User: The target is a host attachment family protein from Polymorphobacter, and the binder is a nanobody. Both chains are numbered sequentially from the first residue shown.

Target sequence: MQLAHGTIVAVADGEKLTLYRNGGSDSAPQLTAIGTPGVGNDNIASGGRHHSSSANPDDSQLVEDGHAGAVASLINKMALEGEIDALVVVAPPKTLGELRKHWHKVTEGKITGEVGKEMTGASVADIAAMLAKA

Starting nanobody, the first parent: QVQLQESGGGLVQPGGSLRLSCAASGSISSSSSMGWYRQVPGKERELVATILGSSPPFFADSARGRFTISRGNAKNTVYLQMNNLKPEDTAVYYCWSFSFRSRLPDTWGQGTQVTVSS

This is the structural model for those sequences.
């Protein structure tokens, strides 16, 4: 797939999010990580497994669903503030399905691609190579 | 065309502090995003901290709790305050900038060396 200059690539799963930006052209893309909810991990209170309620085993699914909601809320805020012109979402199919429940309409209008793959552990080079083939 | 110039690197003892500055020149706007990355020879450049537009700062896990990032009053400058420095923080630190509203390529500085050693 082609990545326009400035495209935000969100790579997520049930526990993690990493955002990348294409700072190059669509013919010579250059992905750079631009932020991780690592700082926002303390601020994504409902989505982290760090504070799972171990006294209630059924809460694991609620924590993962809450993570998708928190990811979408962060990305929705960026889109509403004019910080996203094009968005590609890379996540396992289950995570994609949960994210779709939470997109703001503005965010939905910015999505130019979705890839149903788990890539949160992949290098920038592997992500770029995968997107070039998609 | 935007140019970025880093300053404030140097040699510091473990537990010490440094403040890095990055000044942008040219046609950068106050709404531009800026950040700090670092690179150890033989390894990939890694994110340290960013300010994306008006959003709250992001920090890598290795920086969280020890580093802060802020904009200067003129908003064409970003600072990285590094506290409780460790030998593992030794790297070349690069400033990076882009504008969400610009079609120009993202801009990198030339880097400033930070060395944490006894």

The structures and outcomes discussed here are all computed, not measured: binding is predicted from a model's score of the interface.

The first mutant carries two edits, Leu52Val in CDR2 and Pro105Leu in CDR3. In the parent, Leu52 lies against the target's Ile34, while Pro105 only grazes the target's His5 and Gly23. Explain how the pair changes binding to the target.

Reply: It is predicted to erode binding badly, so the parent stays. The model finds no pose it can trust for this mutant, so there are no new contacts to read. Valine is smaller than leucine and may fill the space beside Ile34 less well, but the edits came together and neither can be blamed alone.

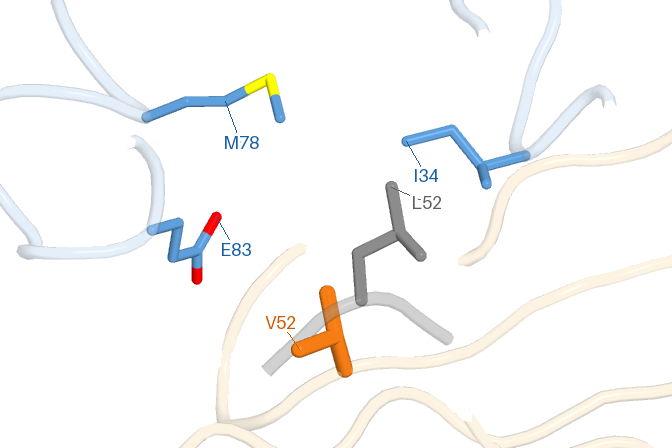
Close-up of Leu52Val laid onto the parent's pose, with the old side chain in gray, the new one in orange, and target residues Ile34, Met78 and Glu83 in blue. The close-ups each come from a single predicted structure, whose polar contacts are dashed; some don't hold up in repeat predictions, and the text doesn't count them.

User: Next, Thr50Gly and Ser55Tyr, both in CDR2. The parent's Thr50 side chain hydrogen-bonds to the backbone of the target's Ile34, and Ser55 has no lasting contact. Does this mutant compromise binding relative to the parent?

Reply: No, it is predicted to match it, and the parent is kept. Tyr55 gains a lot: it lies against the target's Pro37, Leu74, Lys77, Met78 and Glu83 and hydrogen-bonds to Glu81 and Glu83. Gly50 has no side chain to keep the bond to Ile34, and Leu104 and Asp106 each lose a contact elsewhere. The gains and losses may cancel, though the pair can't be separated.

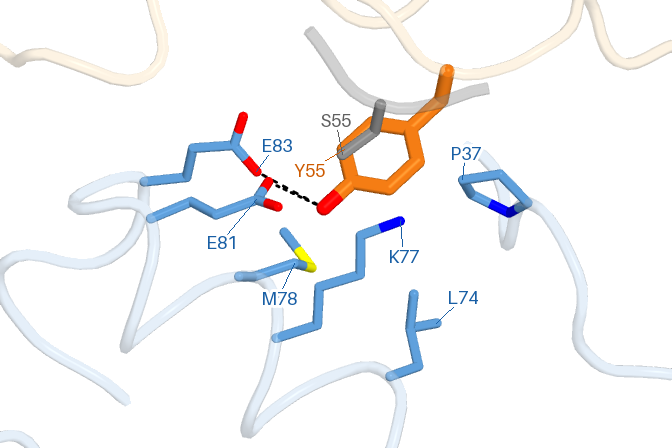
Close-up of Ser55Tyr, with target residues Pro37, Leu74, Lys77, Met78, Glu81 and Glu83.

User: Now Asp106Thr, in CDR3. The parent's Asp106 forms a salt bridge with the target's Arg21, and its backbone hydrogen-bonds with that of Gly23. Would this mutant be preferred over the parent for engaging the target?

Reply: No, the parent is predicted to bind far better. The mutant has no reliable modelled pose. Threonine is polar but uncharged, so it can't form a salt bridge with Arg21, and that is the likely cost.

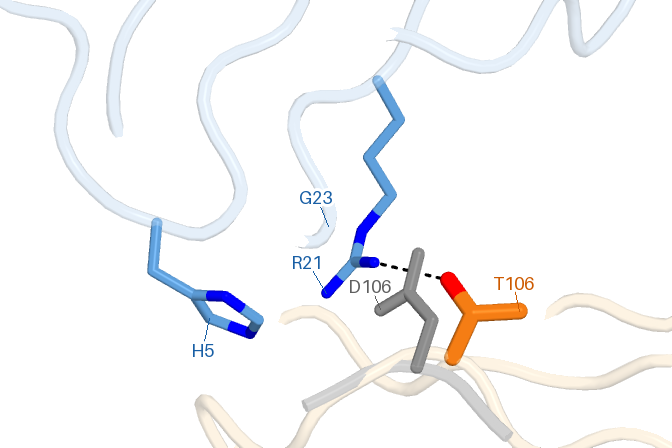
Close-up of Asp106Thr, with target residues His5, Arg21 and Gly23.

User: Trp96Thr is also in CDR3. Trp96 lies against the target's Thr32 and Ile34 in the parent. True or false: the edit strengthens binding to the target.

Reply: False; binding is predicted to get weaker, and the parent stands. Thr96 makes no lasting contact. Two contacts appear elsewhere, a hydrogen bond from Ser54 to the target's Glu81 and packing of Phe100 on its Ile8, but they don't make up the difference. The likely reason is size: threonine is too small to replace the broad aromatic surface of tryptophan.

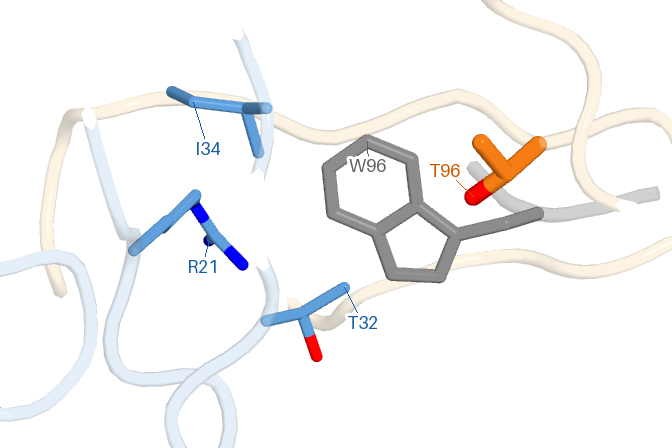
Close-up of Trp96Thr, with target residues Arg21, Thr32 and Ile34.

User: Back to position 106, this time with Asp106His. The parent still has the aspartate paired with the target's Arg21. Categorise the edit: affinity-enhancing, affinity-reducing or affinity-neutral.

Reply: Affinity-reducing, by a large predicted margin, so the parent is unchanged. Again the model settles on no dependable pose. Histidine is neutral or positively charged, so it can't offer Arg21 the negative charge that aspartate does.

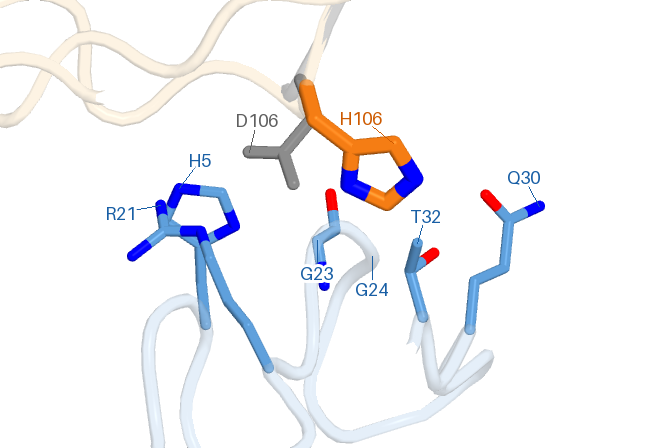
Close-up of Asp106His laid onto the parent's pose, with target residues His5, Arg21, Gly23, Gly24, Gln30 and Thr32.

User: Leu52Trp returns to CDR2, where the parent's Leu52 rests on the target's Ile34. Explain how this changes binding to the target.

Reply: It is predicted to boost binding, and this mutant becomes the parent. Trp52 keeps Ile34 and adds the target's Thr36 and Pro37. Nearby, Leu47 now reaches Ile34 and Pro56 meets Gly38, including through a backbone hydrogen bond. A larger aromatic side chain probably covers more of this mostly uncharged loop.

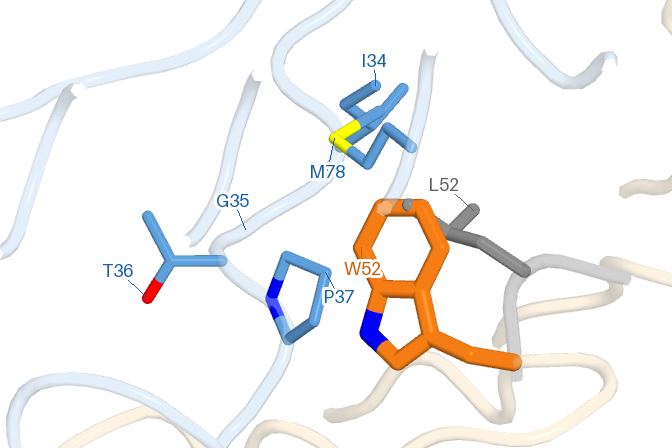
Close-up of Leu52Trp, with target residues Ile34, Gly35, Thr36, Pro37 and Met78.

User: On that new parent, two edits together: Ser33Phe in CDR1 and Leu104Arg in CDR3. Ser33 has no lasting contact with the target, while Leu104 uses its backbone to hydrogen-bond to the target's His5. Does the mutant compromise binding relative to the parent?

Reply: No, it is predicted to be an improvement, and it becomes the parent. Phe33 now lies against Ile34, whereas Arg104 hardly meets His5. Trp52 gains a hydrogen bond to the target's Glu83, and the binder's Arg64 settles against Asn41. Phe33 adds apolar contact, which may help, but no mutant tests either edit alone.

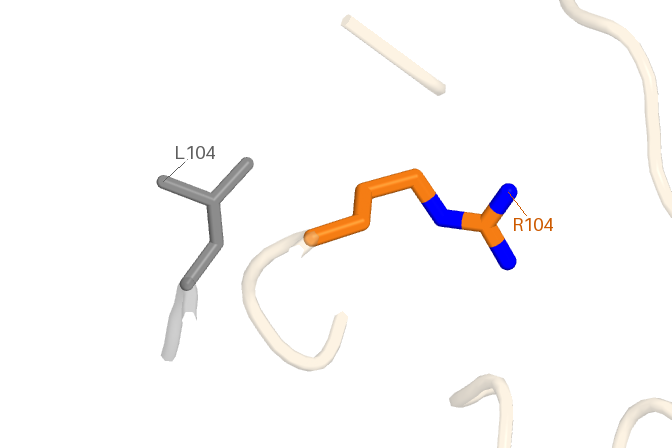
Close-up of Leu104Arg, with no target residue close enough to be drawn.

User: Asp106Tyr is next. In this parent, Asp106 still holds its salt bridge with the target's Arg21. Would the mutant be preferred over the parent for engaging the target?

Reply: No, the parent is predicted to bind better. Tyr106 rests on Gly23 and hydrogen-bonds to Thr32, but the salt bridge is gone. The whole pose shifts, and Trp52 loses both Ile34 and its bond to Glu83. Tyrosine can hydrogen-bond, yet it carries no charge to pair with Arg21, which is the likely weakness.

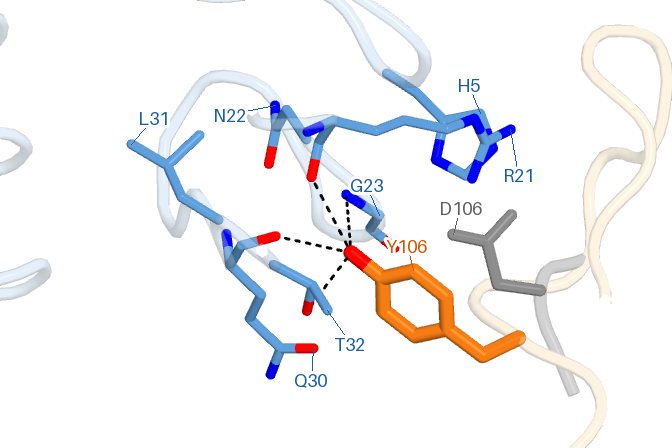
Close-up of Asp106Tyr, with target residues His5, Arg21, Asn22, Gly23, Gln30, Leu31 and Thr32.

User: Ser99Gln is another CDR3 edit. The parent's Ser99 sits at the edge, just brushing the target's Arg21. True or false: it strengthens binding to the target.

Reply: False; binding is predicted to be essentially unchanged, and the parent is kept. Gln99 also does no more than brush Arg21, and the one listed loss is Arg64's packing on Asn41. Glutamine is longer but still uncharged, so it probably adds little beside an arginine.

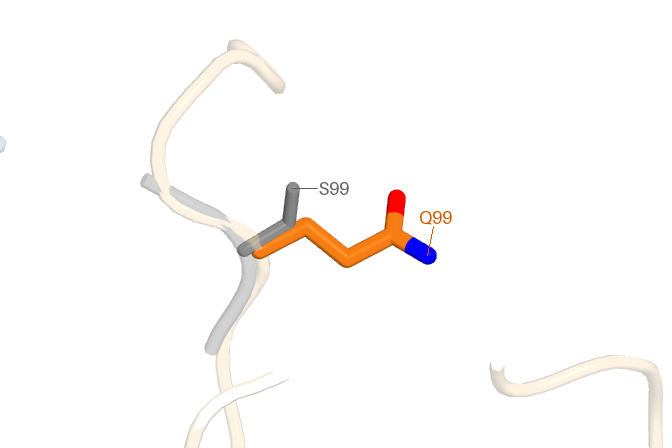
Close-up of Ser99Gln, with no target residue close enough to be drawn.

User: Phe58Trp is in CDR2. The parent's Phe58 lies along the target's loop, against Gly35, Thr36, Gly40 and Asn41. Categorise the edit: affinity-enhancing, affinity-reducing or affinity-neutral.

Reply: Affinity-reducing, according to the prediction, so the parent stays. Trp58 keeps Gly35 and Thr36 and picks up Pro37, but leaves Gly40 and Asn41. Trp52 also loses Ile34 and its hydrogen bond to Glu83. Both side chains are aromatic, so the larger size of tryptophan is the likelier problem.

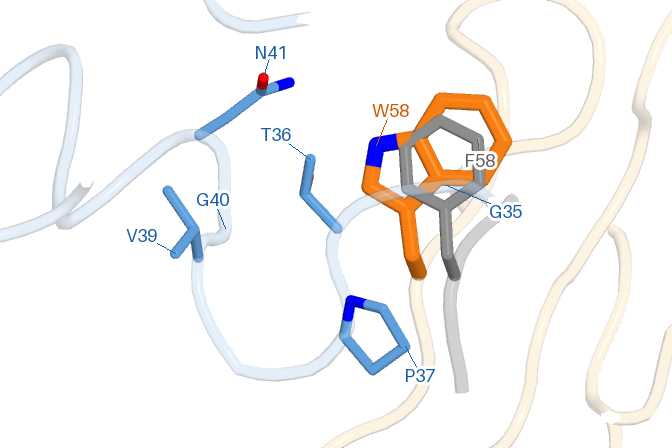
Close-up of Phe58Trp, with target residues Gly35, Thr36, Pro37, Val39, Gly40 and Asn41.

User: Another pair: Pro57Ala in CDR2 and Arg104Ile in CDR3. In the parent, both residues are marginal, Pro57 near the target's Gly40 and Arg104 near His5. Explain how they change binding to the target.

Reply: They are predicted to erode it severely, and the parent is unchanged. No trustworthy pose emerges. The slight contacts of the old residues don't explain so large a loss, and the mutant can't show which edit is responsible.

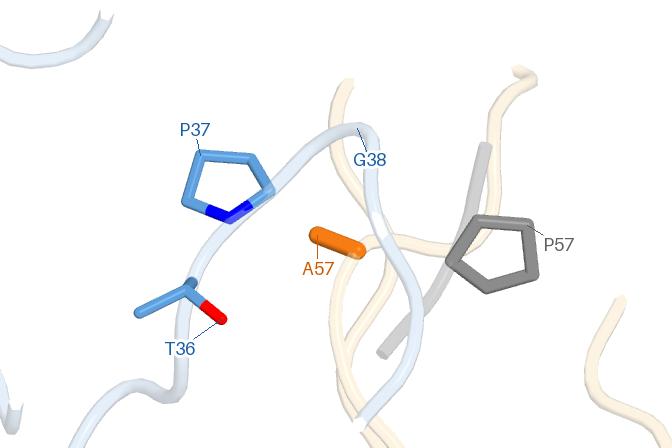
Close-up of Pro57Ala laid onto the parent's pose, with target residues Thr36, Pro37 and Gly38.

User: Now Phe58Tyr with Asp106Glu. Phe58 lies against the target's Gly35, Thr36, Gly40 and Asn41, and Asp106 pairs with its Arg21. Does this mutant compromise binding relative to the parent?

Reply: Yes, it is predicted to compromise it heavily, so the parent holds. Tyr58 shifts to Gly35, Thr36 and Pro37, giving up Gly40 and Asn41. Glu106 hardly meets Arg21 and Thr32, and the salt bridge is lost. Glutamate has the same charge as aspartate but is longer, so charge alone may not be enough here. With two edits, that remains tentative.

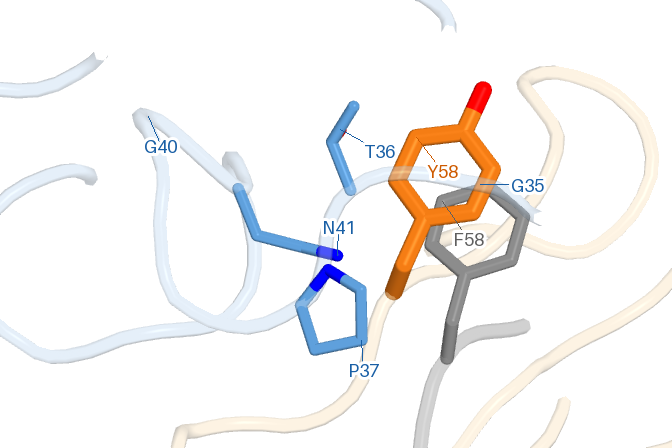
Close-up of Phe58Tyr, with target residues Gly35, Thr36, Pro37, Gly40 and Asn41.

User: Trp52Gln revisits an earlier edit. The parent's Trp52 lies against the target's Ile34 and Pro37 and hydrogen-bonds to Glu83. Would the mutant be preferred over the parent for engaging the target?

Reply: Yes, it is predicted to bind better, and it becomes the parent. Gln52 gives up the packing but keeps the hydrogen bond to Glu83. Around it, Glu44 gains a hydrogen bond to the backbone of the target's Ala125, Ser55 moves from Pro37 and Lys77 to Gly38, and Pro56 meets Val39. A smaller polar side chain probably suits Glu83 while leaving its neighbours room to settle.

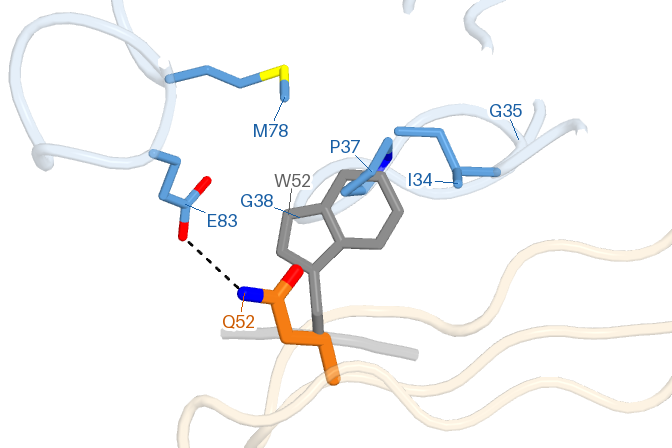
Close-up of Trp52Gln, with target residues Ile34, Gly35, Pro37, Gly38, Met78 and Glu83.

User: Ser55Leu is in the same loop. Ser55 now rests on the target's Gly38. True or false: the edit strengthens binding to the target.

Reply: False; binding is predicted to get much weaker, and the parent stays. Leu55 lies against Pro37 and Lys77 instead. Gln52 loses its bond to Glu83, Glu44 its bond to Ala125, and Pro56 its contact with Val39. The bulkier, apolar leucine probably disturbs this arrangement, and its own new contacts don't compensate.

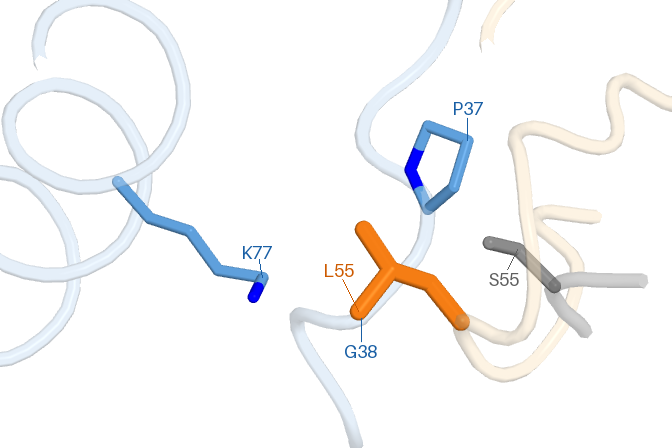
Close-up of Ser55Leu, with target residues Pro37, Gly38 and Lys77.

User: Asp106Tyr comes up again, now on the parent with Gln52. Asp106 lies against the target's Arg21 and forms the salt bridge. Categorise the edit: affinity-enhancing, affinity-reducing or affinity-neutral.

Reply: Affinity-reducing, and by a larger predicted margin than before; the parent is kept. This time there is no pose firm enough to interpret. The likely reason is the same: tyrosine can't supply the negative charge that Arg21 meets in aspartate.

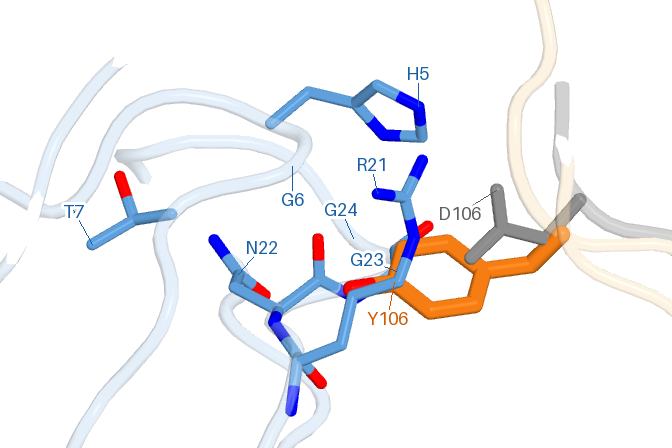
Close-up of Asp106Tyr laid onto the parent's pose, with target residues His5, Gly6, Thr7, Arg21, Asn22, Gly23 and Gly24.

User: Phe33Ile is in CDR1, where the parent's Phe33 rests on the target's Ile34. Explain how it changes binding to the target.

Reply: It is predicted to erode binding, so the parent remains. Ile33 moves onto Pro37, and Trp96 loses its packing on Arg21, while Gln52 gains a hydrogen bond to the backbone of Gly38. Isoleucine is apolar too, but smaller and not aromatic, so it probably covers Ile34 less well.

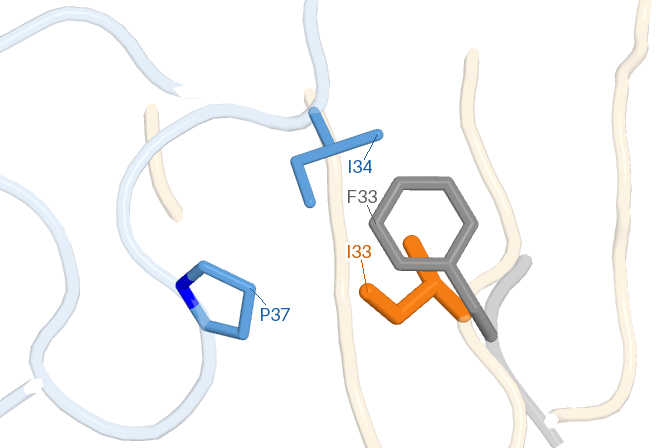
Close-up of Phe33Ile, with target residues Ile34 and Pro37.

User: Which design is the overall best, then?

Reply: The parent with Phe33, Gln52 and Arg104, which is predicted to bind far better than the starting nanobody. Those are its only three differences from the start.

Best design: QVQLQESGGGLVQPGGSLRLSCAASGSISSSSFMGWYRQVPGKERELVATIQGSSPPFFADSARGRFTISRGNAKNTVYLQMNNLKPEDTAVYYCWSFSFRSRRPDTWGQGTQVTVSS

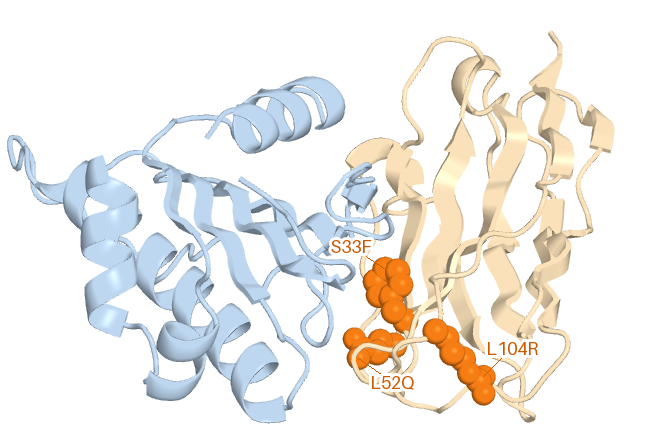
The whole final complex, with the target in pale blue, the binder in pale orange, and the side chains that differ from the start as orange spheres.

User: What does this target want from a binder?

Reply: The predictions favor an aspartate at 106 facing the target's Arg21. Threonine, histidine and tyrosine all lose there, and glutamate fails too, though only alongside Phe58Tyr.

Around the target's Ile34 and Thr32, they favor broad aromatics: Trp96 over threonine, and Phe33 over isoleucine. Phe33's original gain came together with Leu104Arg, so its share is unsettled. Phe58 suits the stretch from Gly35 to Asn41; tryptophan does worse, and tyrosine was tried only with Asp106Glu.

At 52, tryptophan improves on leucine, and glutamine then improves on tryptophan, which favors a polar side chain that can hydrogen-bond to Glu83 over sheer bulk. At 55, keep the small serine in this final setting, where leucine costs a great deal. Tyrosine there was neutral in the starting design, but only alongside Thr50Gly.

Avoid giving up the charge at 106, shrinking the aromatics at 33 and 96, or judging an edit by its own new contacts alone: several mutants gain contacts and are still predicted to bind worse. Position 99 looks tolerant of the one change tried, and 104 remains unclear because its edits always came in pairs.